User: A site made mostly of beta strands, with greasy side chains set among charged and polar ones, asks a binder to cover the first kind without stranding the second. How does a nanobody manage that on the type IV pilus assembly protein PilZ from Gallaecimonas?

Target sequence: MVERSRFIQFVGNTPVRLCKGERCWDFSLLDLSLQGAVIGGALPSELLIGDHATLSLRLPEGDAFILMHTQIRFLQEGRLGVECLSICPDSSGHLKRMAALYLGSTNWLYRDCFTLWEDQW

Starting nanobody: EVQLVESGGGQVETGGSLRLSCQASGSISSIILMAWFRQRPGKEREFVATIYAADNSTTYGSSVKGRFTISRDNAKSTVYLQMNSLKPEDTAVYYCYAAVPVYHSWGQGTQVTVSS

Computed backbone of the complex, before any changes:
């Protein structure tokens, strides 16, 4: 929990863009790992569970550009979870380096980031 | 599939300018964004600039903001990087990048050398 809170504080509110086909929408980053991301904002009706979409963002402090090809795993009011199908190798390297710097290891990045966000009733 | 070819690299003195070009071919209508990355000697490849196909919005790395400008042509097949006020620390191999659905494409790189 403490490590997750520190990581969320580090990456939270980072603008992210999700693109499906020729349409793109802007969201805020809520959580990020090598397994995927949880993003927040108004949910467009065109985004459905199972859709393929490309997630992109720039982490402001490290000039790290993160790019993932994803599949939508869940949609809840205000939240969208996307599962990583593939990540640009430069993106994974930058993310691992940042996790090592701020969290002391890269192990946090391999967690299932969806458990705390999915089905929070 | 998308193929990318960079050009315009070379040697220039500190304070000088260069313009890099990246020609995309193949399934270019599916491109979501194009970007420039660079690899400085002894360092990992790093982000320089990106331009989104949907709205032409741009983002820059902190070390180049205000000095470099990314743009693209009307056909959306060529992306440019105008590099002004060049410094020796800008010496790197510059790579063109394109994100398309499901995969990504890289060019072979073009060398930029800034002499002091």

Reply: All the structures and binding changes described here are computed, not measured. Numbering is sequential along each chain, with no antibody scheme.

The starting nanobody uses its framework as well as its three binding loops, the CDRs. Framework F37 and F47 cover target F65, and R45 forms a salt bridge with target D90. CDR1 rests on target C19 and T54, CDR2 surrounds target R17, and CDR3 runs past target L67 and H69.

User: Round 1 tries V100→I in CDR3. What happens?

Reply: Computed binding stays about level. Both valine and isoleucine hydrogen-bond to target H69 through the backbone, so the extra carbon appears to add little. The starting design remains the current lead.

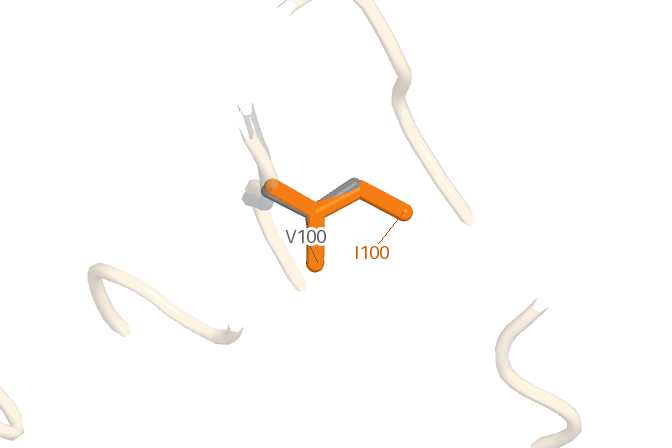
V100→I, with no target residue near enough to draw; close-ups show old side chains in gray, new ones in orange and target residues in blue. Throughout, dashed lines are the polar contacts of just the one model drawn; some don't hold up in repeat predictions, and the text doesn't count them.

User: What about I32→S in CDR1 with Y97→K in CDR3?

Reply: Computed binding goes down sharply, and the pair is dropped. I32 lay against target C19 and T54, and Y97 against target L67, but the variant has no reliable docked position. Shrinking one side chain and putting a charge beside a leucine could each be costly; this round cannot separate them.

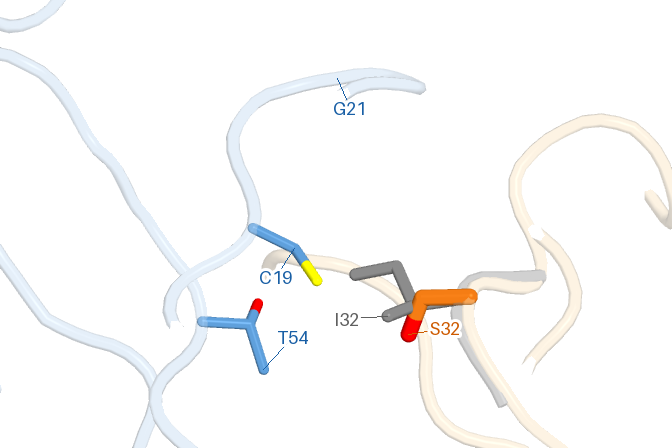
I32→S overlaid on the earlier pose, with target C19, G21 and T54.

User: Round 3 combines I32→L with D55→V and T59→W in CDR2.

Reply: Together they send computed binding far down, with no convincing complex, so none is kept. Valine cannot reproduce the D55 salt bridge to target R17, and tryptophan is much larger than the threonine touching target R58. Either could matter, as could the leucine.

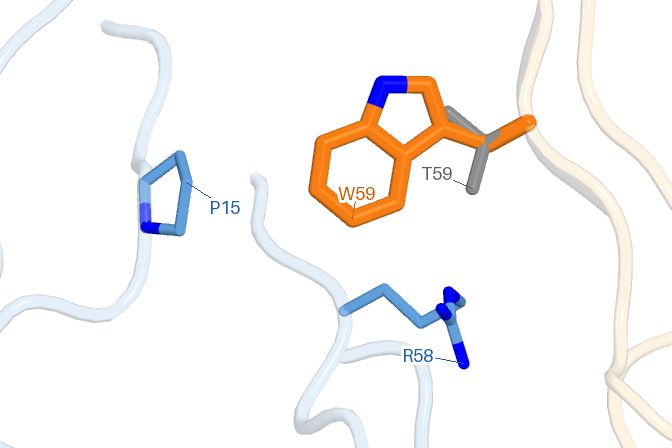
T59→W superimposed on the earlier pose, beside target P15 and R58.

User: And I32→L alone?

Reply: Computed binding again goes down steeply, and isoleucine stays. Leucine has the same atoms differently branched, yet the fit over target C19 and T54 gives way to an uncertain pose. This spot seems sensitive to shape, though the contacts do not reveal why. Leucine alone could account for round 3.

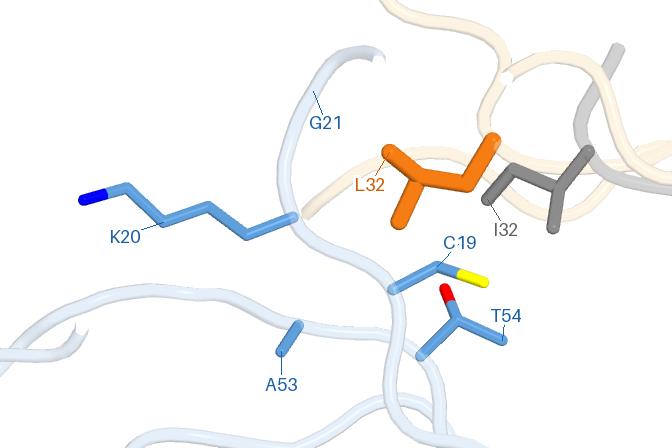
I32→L near target C19, K20, G21, A53 and T54.

User: Round 5 brings I28→V and I32→N in CDR1, plus V102→R in CDR3.

Reply: Computed binding goes up, making this the current lead. N32 keeps the packing on target C19 and T54 and adds a hydrogen bond to T54, a polar partner that isoleucine could only lean on. V102 merely grazed the target, whereas R102 lies against target H52 and hydrogen-bonds to it. Position 28 has no lasting contact either way.

Nearby, binder Y52 and A54 reach target C19 and C24, and H104 bonds to target S86, while the R45 bond to target H94 and the A99 contact with target L67 lapse. The new hydrogen bonds plausibly help, but the three mutations share the credit.

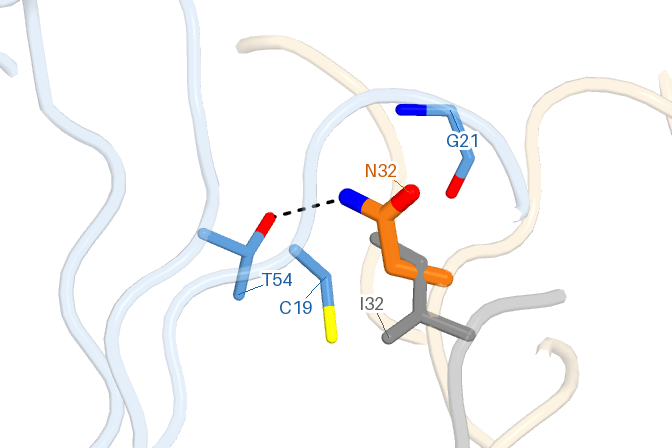
I32→N with target C19, G21 and T54.

User: How do N32→R, T50→L in CDR2 and Y103→F in CDR3 fare?

Reply: They bring computed binding down a long way and are set aside. N32 bonded to target T54, T50 touched target F65, and the Y103 backbone bonded to target H69; now no placement is trustworthy. Phenylalanine retains that backbone, so crowding by arginine or leucine is the likelier, though unproven, cause.

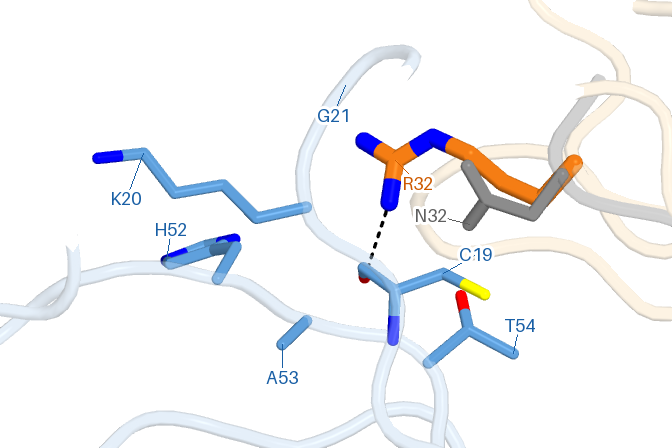
N32→R among target C19, K20, G21, H52, A53 and T54.

User: Round 7 pairs A54→L in CDR2 with R102→T.

Reply: Computed binding goes down heavily, and the current lead stands. The nanobody no longer docks with any certainty. Leucine adds bulk where alanine met target C24, and threonine probably lacks arginine's reach for bonding to target H52. Their shares of the loss are unknown.

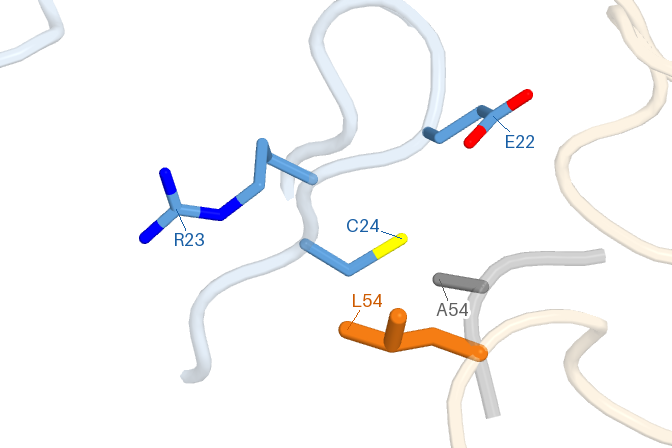
A54→L beside target E22, R23 and C24.

User: What does S57→K do in CDR2?

Reply: Computed binding goes up, and K57 joins the current lead. Serine hydrogen-bonded to target R17; lysine instead puts a positive charge near that arginine, which would ordinarily repel. Binder P101 gains a backbone hydrogen bond to target H69, so the complex may settle a little differently, but the local contacts do not explain the gain.

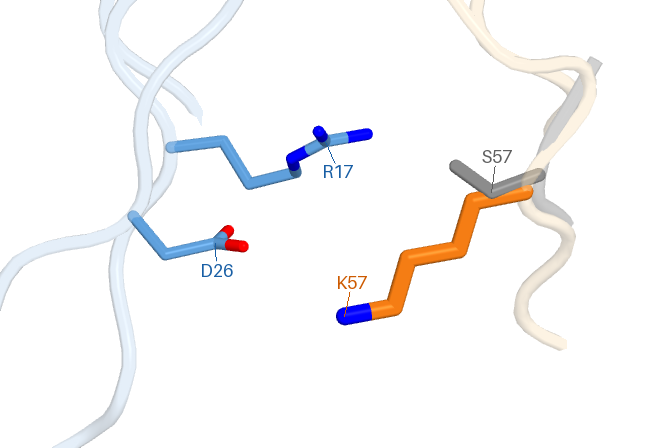
S57→K with target R17 and D26.

User: Round 9 tries A54→W.

Reply: Down goes computed binding, by a wide margin, so alanine is retained. Tryptophan touches target E22 as well as alanine's partners R23 and C24, but binder N32 loses its packing on target T54. The large ring may prop the nanobody away from a more valuable contact.

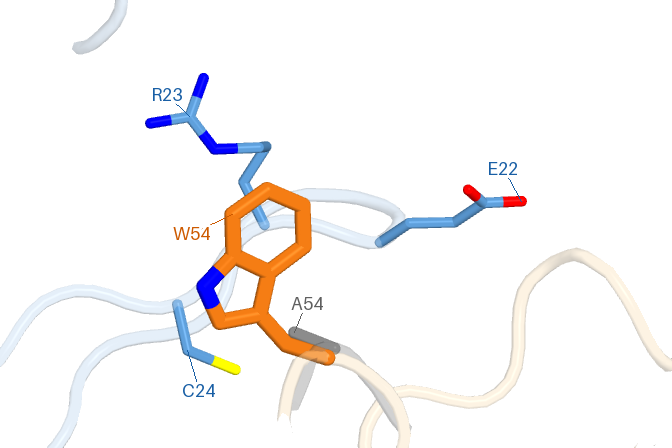
A54→W against target E22, R23 and C24.

User: And Y52→R with A54→D, both in CDR2?

Reply: Computed binding goes far down, leaving the current lead in place and the variant's position unresolved. Binder Y52 covered target R17, C19 and S56 and hydrogen-bonded to S56. Arginine gives up that ring and brings positive charge toward R17, while aspartate replaces a small methyl group with a charge near target E22. Either might be responsible.

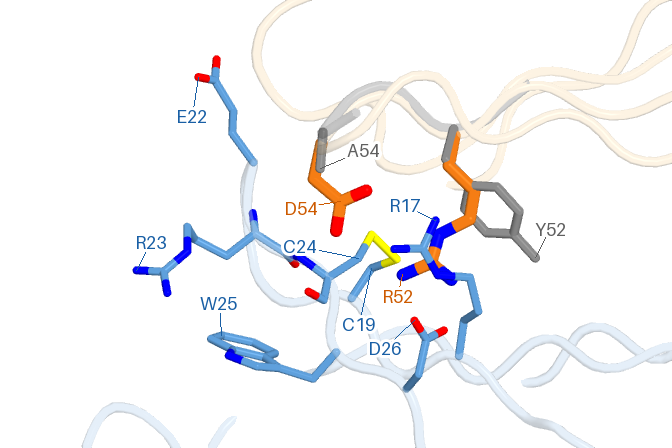
Y52→R and A54→D laid onto the earlier pose, with target R17, C19 and E22 through D26.

User: Round 11 makes H104→S in CDR3.

Reply: With serine, computed binding goes up, and this becomes the current lead. Histidine packed against target H69, I87 and C88 and hydrogen-bonded to H69, S86 and the C88 backbone. Serine keeps just a bond to H69.

Elsewhere, the binder's V100 backbone now bonds to target T54, P101 rests on target H52, and K57 lies along target R17, although binder F37 and Y52 lose packing on target L67 and S56. The smaller residue may let CDR3 sit better across the strands.

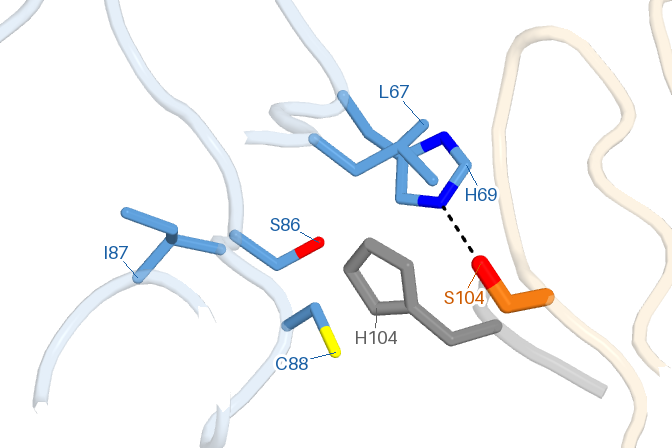
H104→S near target L67, H69, S86, I87 and C88.

User: What comes of N32→T, K57→E and R102→V together?

Reply: Computed binding goes down, and the trio is not adopted. E57 does form a salt bridge with target R17, and V102 still touches target H52. T32 keeps the contact with target C19 and the bond to T54, but lacks asparagine's bond to the target G21 backbone. No single mutation can be blamed, but a new salt bridge evidently guarantees no net gain.

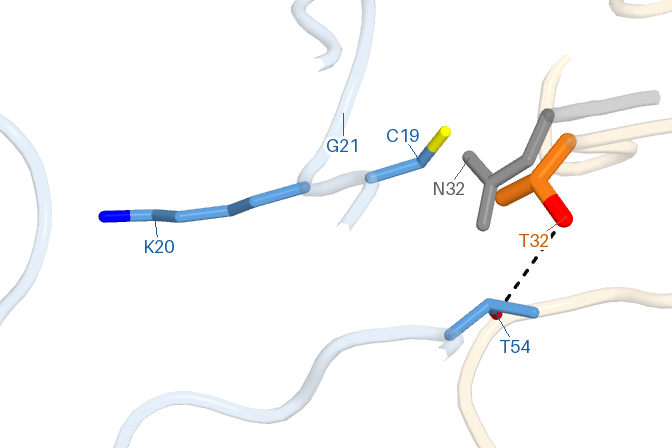
N32→T with target C19, K20, G21 and T54.

User: Round 13 has N32→S and L33→Y in CDR1, with Y103→S.

Reply: A large drop: computed binding goes down and all three are discarded. No dependable complex emerges. Serine may be too short for asparagine's bonds to target G21 and T54, and tyrosine enlarges the residue resting on target L67. Y103 only brushed target H69, making it a less obvious suspect.

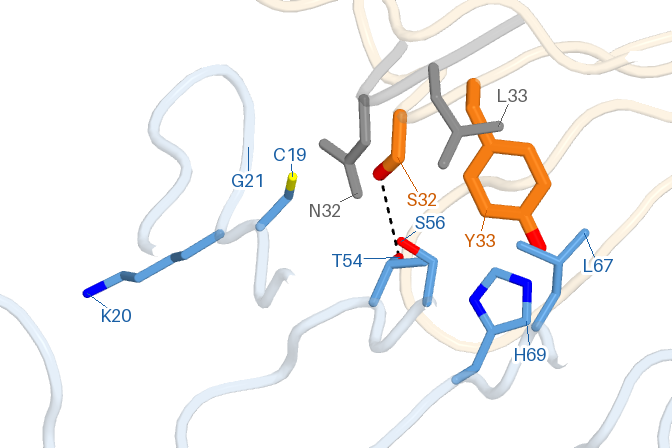
N32→S and L33→Y among target C19, K20, G21, T54, S56, L67 and H69.

User: What about Y103→H?

Reply: Computed binding hardly moves, so tyrosine stays. Histidine turns that glancing contact with target H69 into a backbone hydrogen bond, while binder P101 slips off target H52. The two shifts may offset each other.

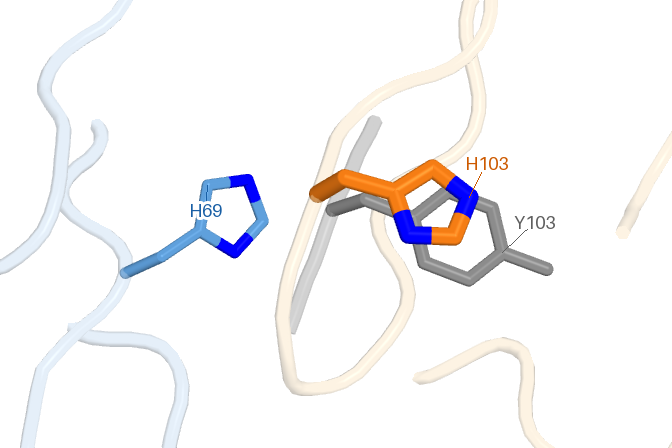
Y103→H beside target H69.

User: Round 15 tests Y97→F.

Reply: Computed binding holds steady, and the current lead keeps Y97. Either ring packs against target L67, suggesting that the hydroxyl is dispensable. An added backbone bond from binder S104 to target H69 brings no clear benefit.

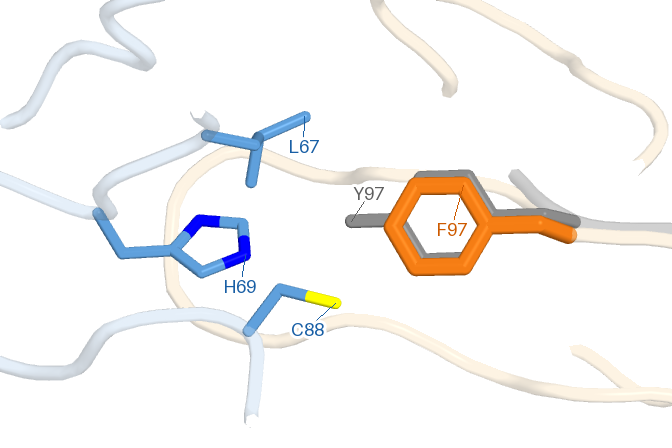
Y97→F with target L67, H69 and C88.

User: And L33→Y by itself?

Reply: That takes computed binding down drastically, and leucine is kept. L33 makes a hydrophobic contact with target L67, whereas the tyrosine variant finds no credible pose. The longer, rigid ring probably lacks room. This mutation suffices to explain round 13, which therefore says little about its two serines.

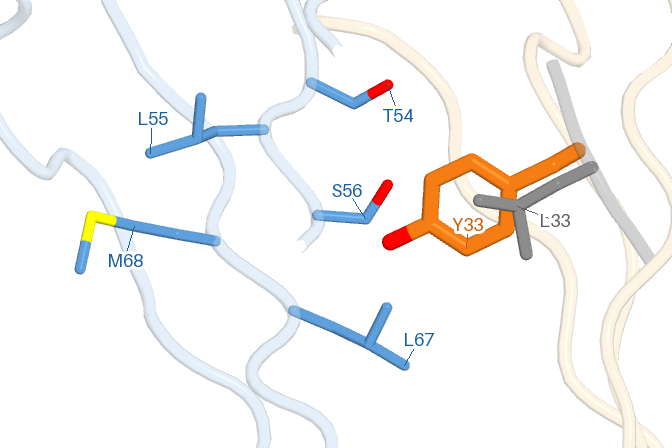
L33→Y near target T54, L55, S56, L67 and M68.

User: Round 17 groups T50→D with A99→P and Y103→L in CDR3.

Reply: Computed binding goes down severely, so the current lead is unchanged. The docking is too uncertain to show new contacts. Aspartate puts a charge where threonine met target F65, and proline constrains the backbone where alanine met target L67. Both seem riskier than replacing Y103 at its slight contact with target H69, but none is isolated.

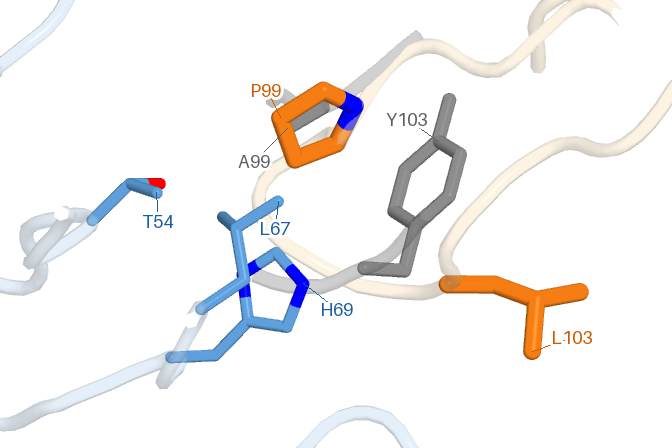
A99→P and Y103→L overlaid on the earlier pose, with target T54, L67 and H69.

User: How does S29→K in CDR1 do?

Reply: Computed binding is essentially unchanged, and serine remains. Both residues only skim target E22. Despite the opposite charges, no salt bridge forms, perhaps because this edge stays exposed to water.

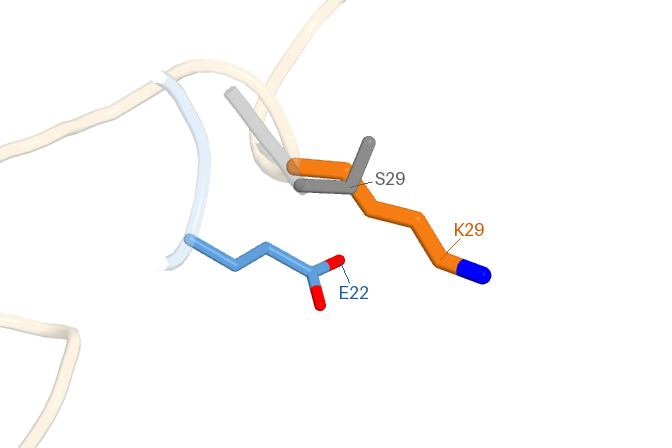
S29→K beside target E22.

User: Round 19 combines A53→P in CDR2 with P101→D in CDR3.

Reply: Computed binding goes up, and both enter the current lead. D101 retains proline's packing on target H52 and backbone bond to target H69, adding contact with target K20 and a hydrogen bond to the target G21 backbone. Position 53 stays clear of the target, though proline could stiffen CDR2, and neighbouring A54 loses touch with target R23. Aspartate offers the more visible explanation, but neither mutation is tested alone.

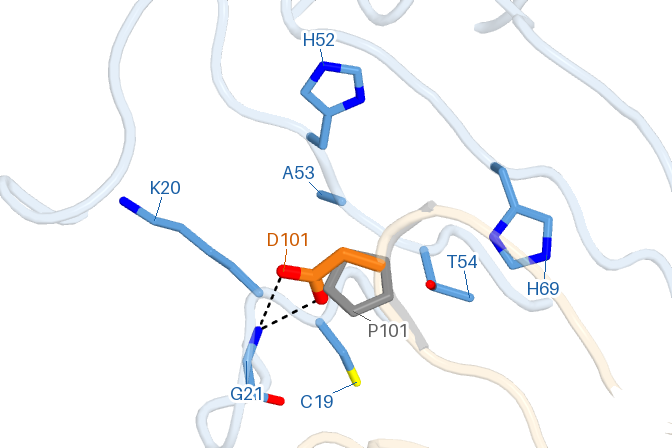
P101→D among target C19, K20, G21, H52, A53, T54 and H69.

User: Which design comes out best, and what does this target want?

Reply: The round 19 design, carrying I28→V, I32→N, A53→P, S57→K, P101→D, V102→R and H104→S. Its computed binding is far above the start, and its interface is confidently predicted.

Final nanobody: EVQLVESGGGQVETGGSLRLSCQASGSVSSINLMAWFRQRPGKEREFVATIYPADNKTTYGSSVKGRFTISRDNAKSTVYLQMNSLKPEDTAVYYCYAAVDRYSSWGQGTQVTVSS

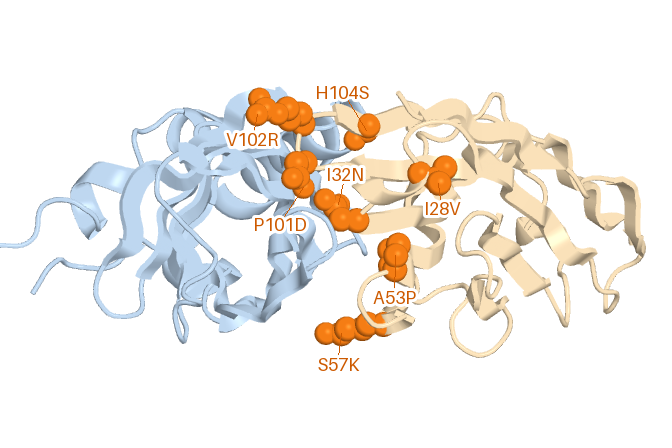
The whole final complex, with the target in pale blue, the binder in pale orange and side chains that differ from the start as orange spheres.

The predictions favor closely fitted hydrophobic packing bordered by polar contacts. On the binder, L33, A99 and an aromatic ring at 97 cover target L67, while F47 and T50 cover target F65. Y52, D55 and, less explicably, K57 surround target R17. Framework R45 and S62 hold target D90 and D63 throughout the comparison of start and finish, though neither is tested by mutation.

Around target C19, K20, G21, H52 and T54, the favored combination is polar: a compact amide at binder 32, aspartate at 101 and arginine at 102, each introduced alongside other mutations. Target H69 takes hydrogen bonds from the CDR3 backbone and a small serine at 104. Binder positions 29, 100 and 103 tolerate the single substitutions tried.

The predictions argue against leucine at 32, tyrosine at 33 and tryptophan at 54, where alanine appears to suit the space. They also discourage choosing a residue solely for an opposite charge or extra contacts, since this surface seems to reward how well the loops sit as a whole.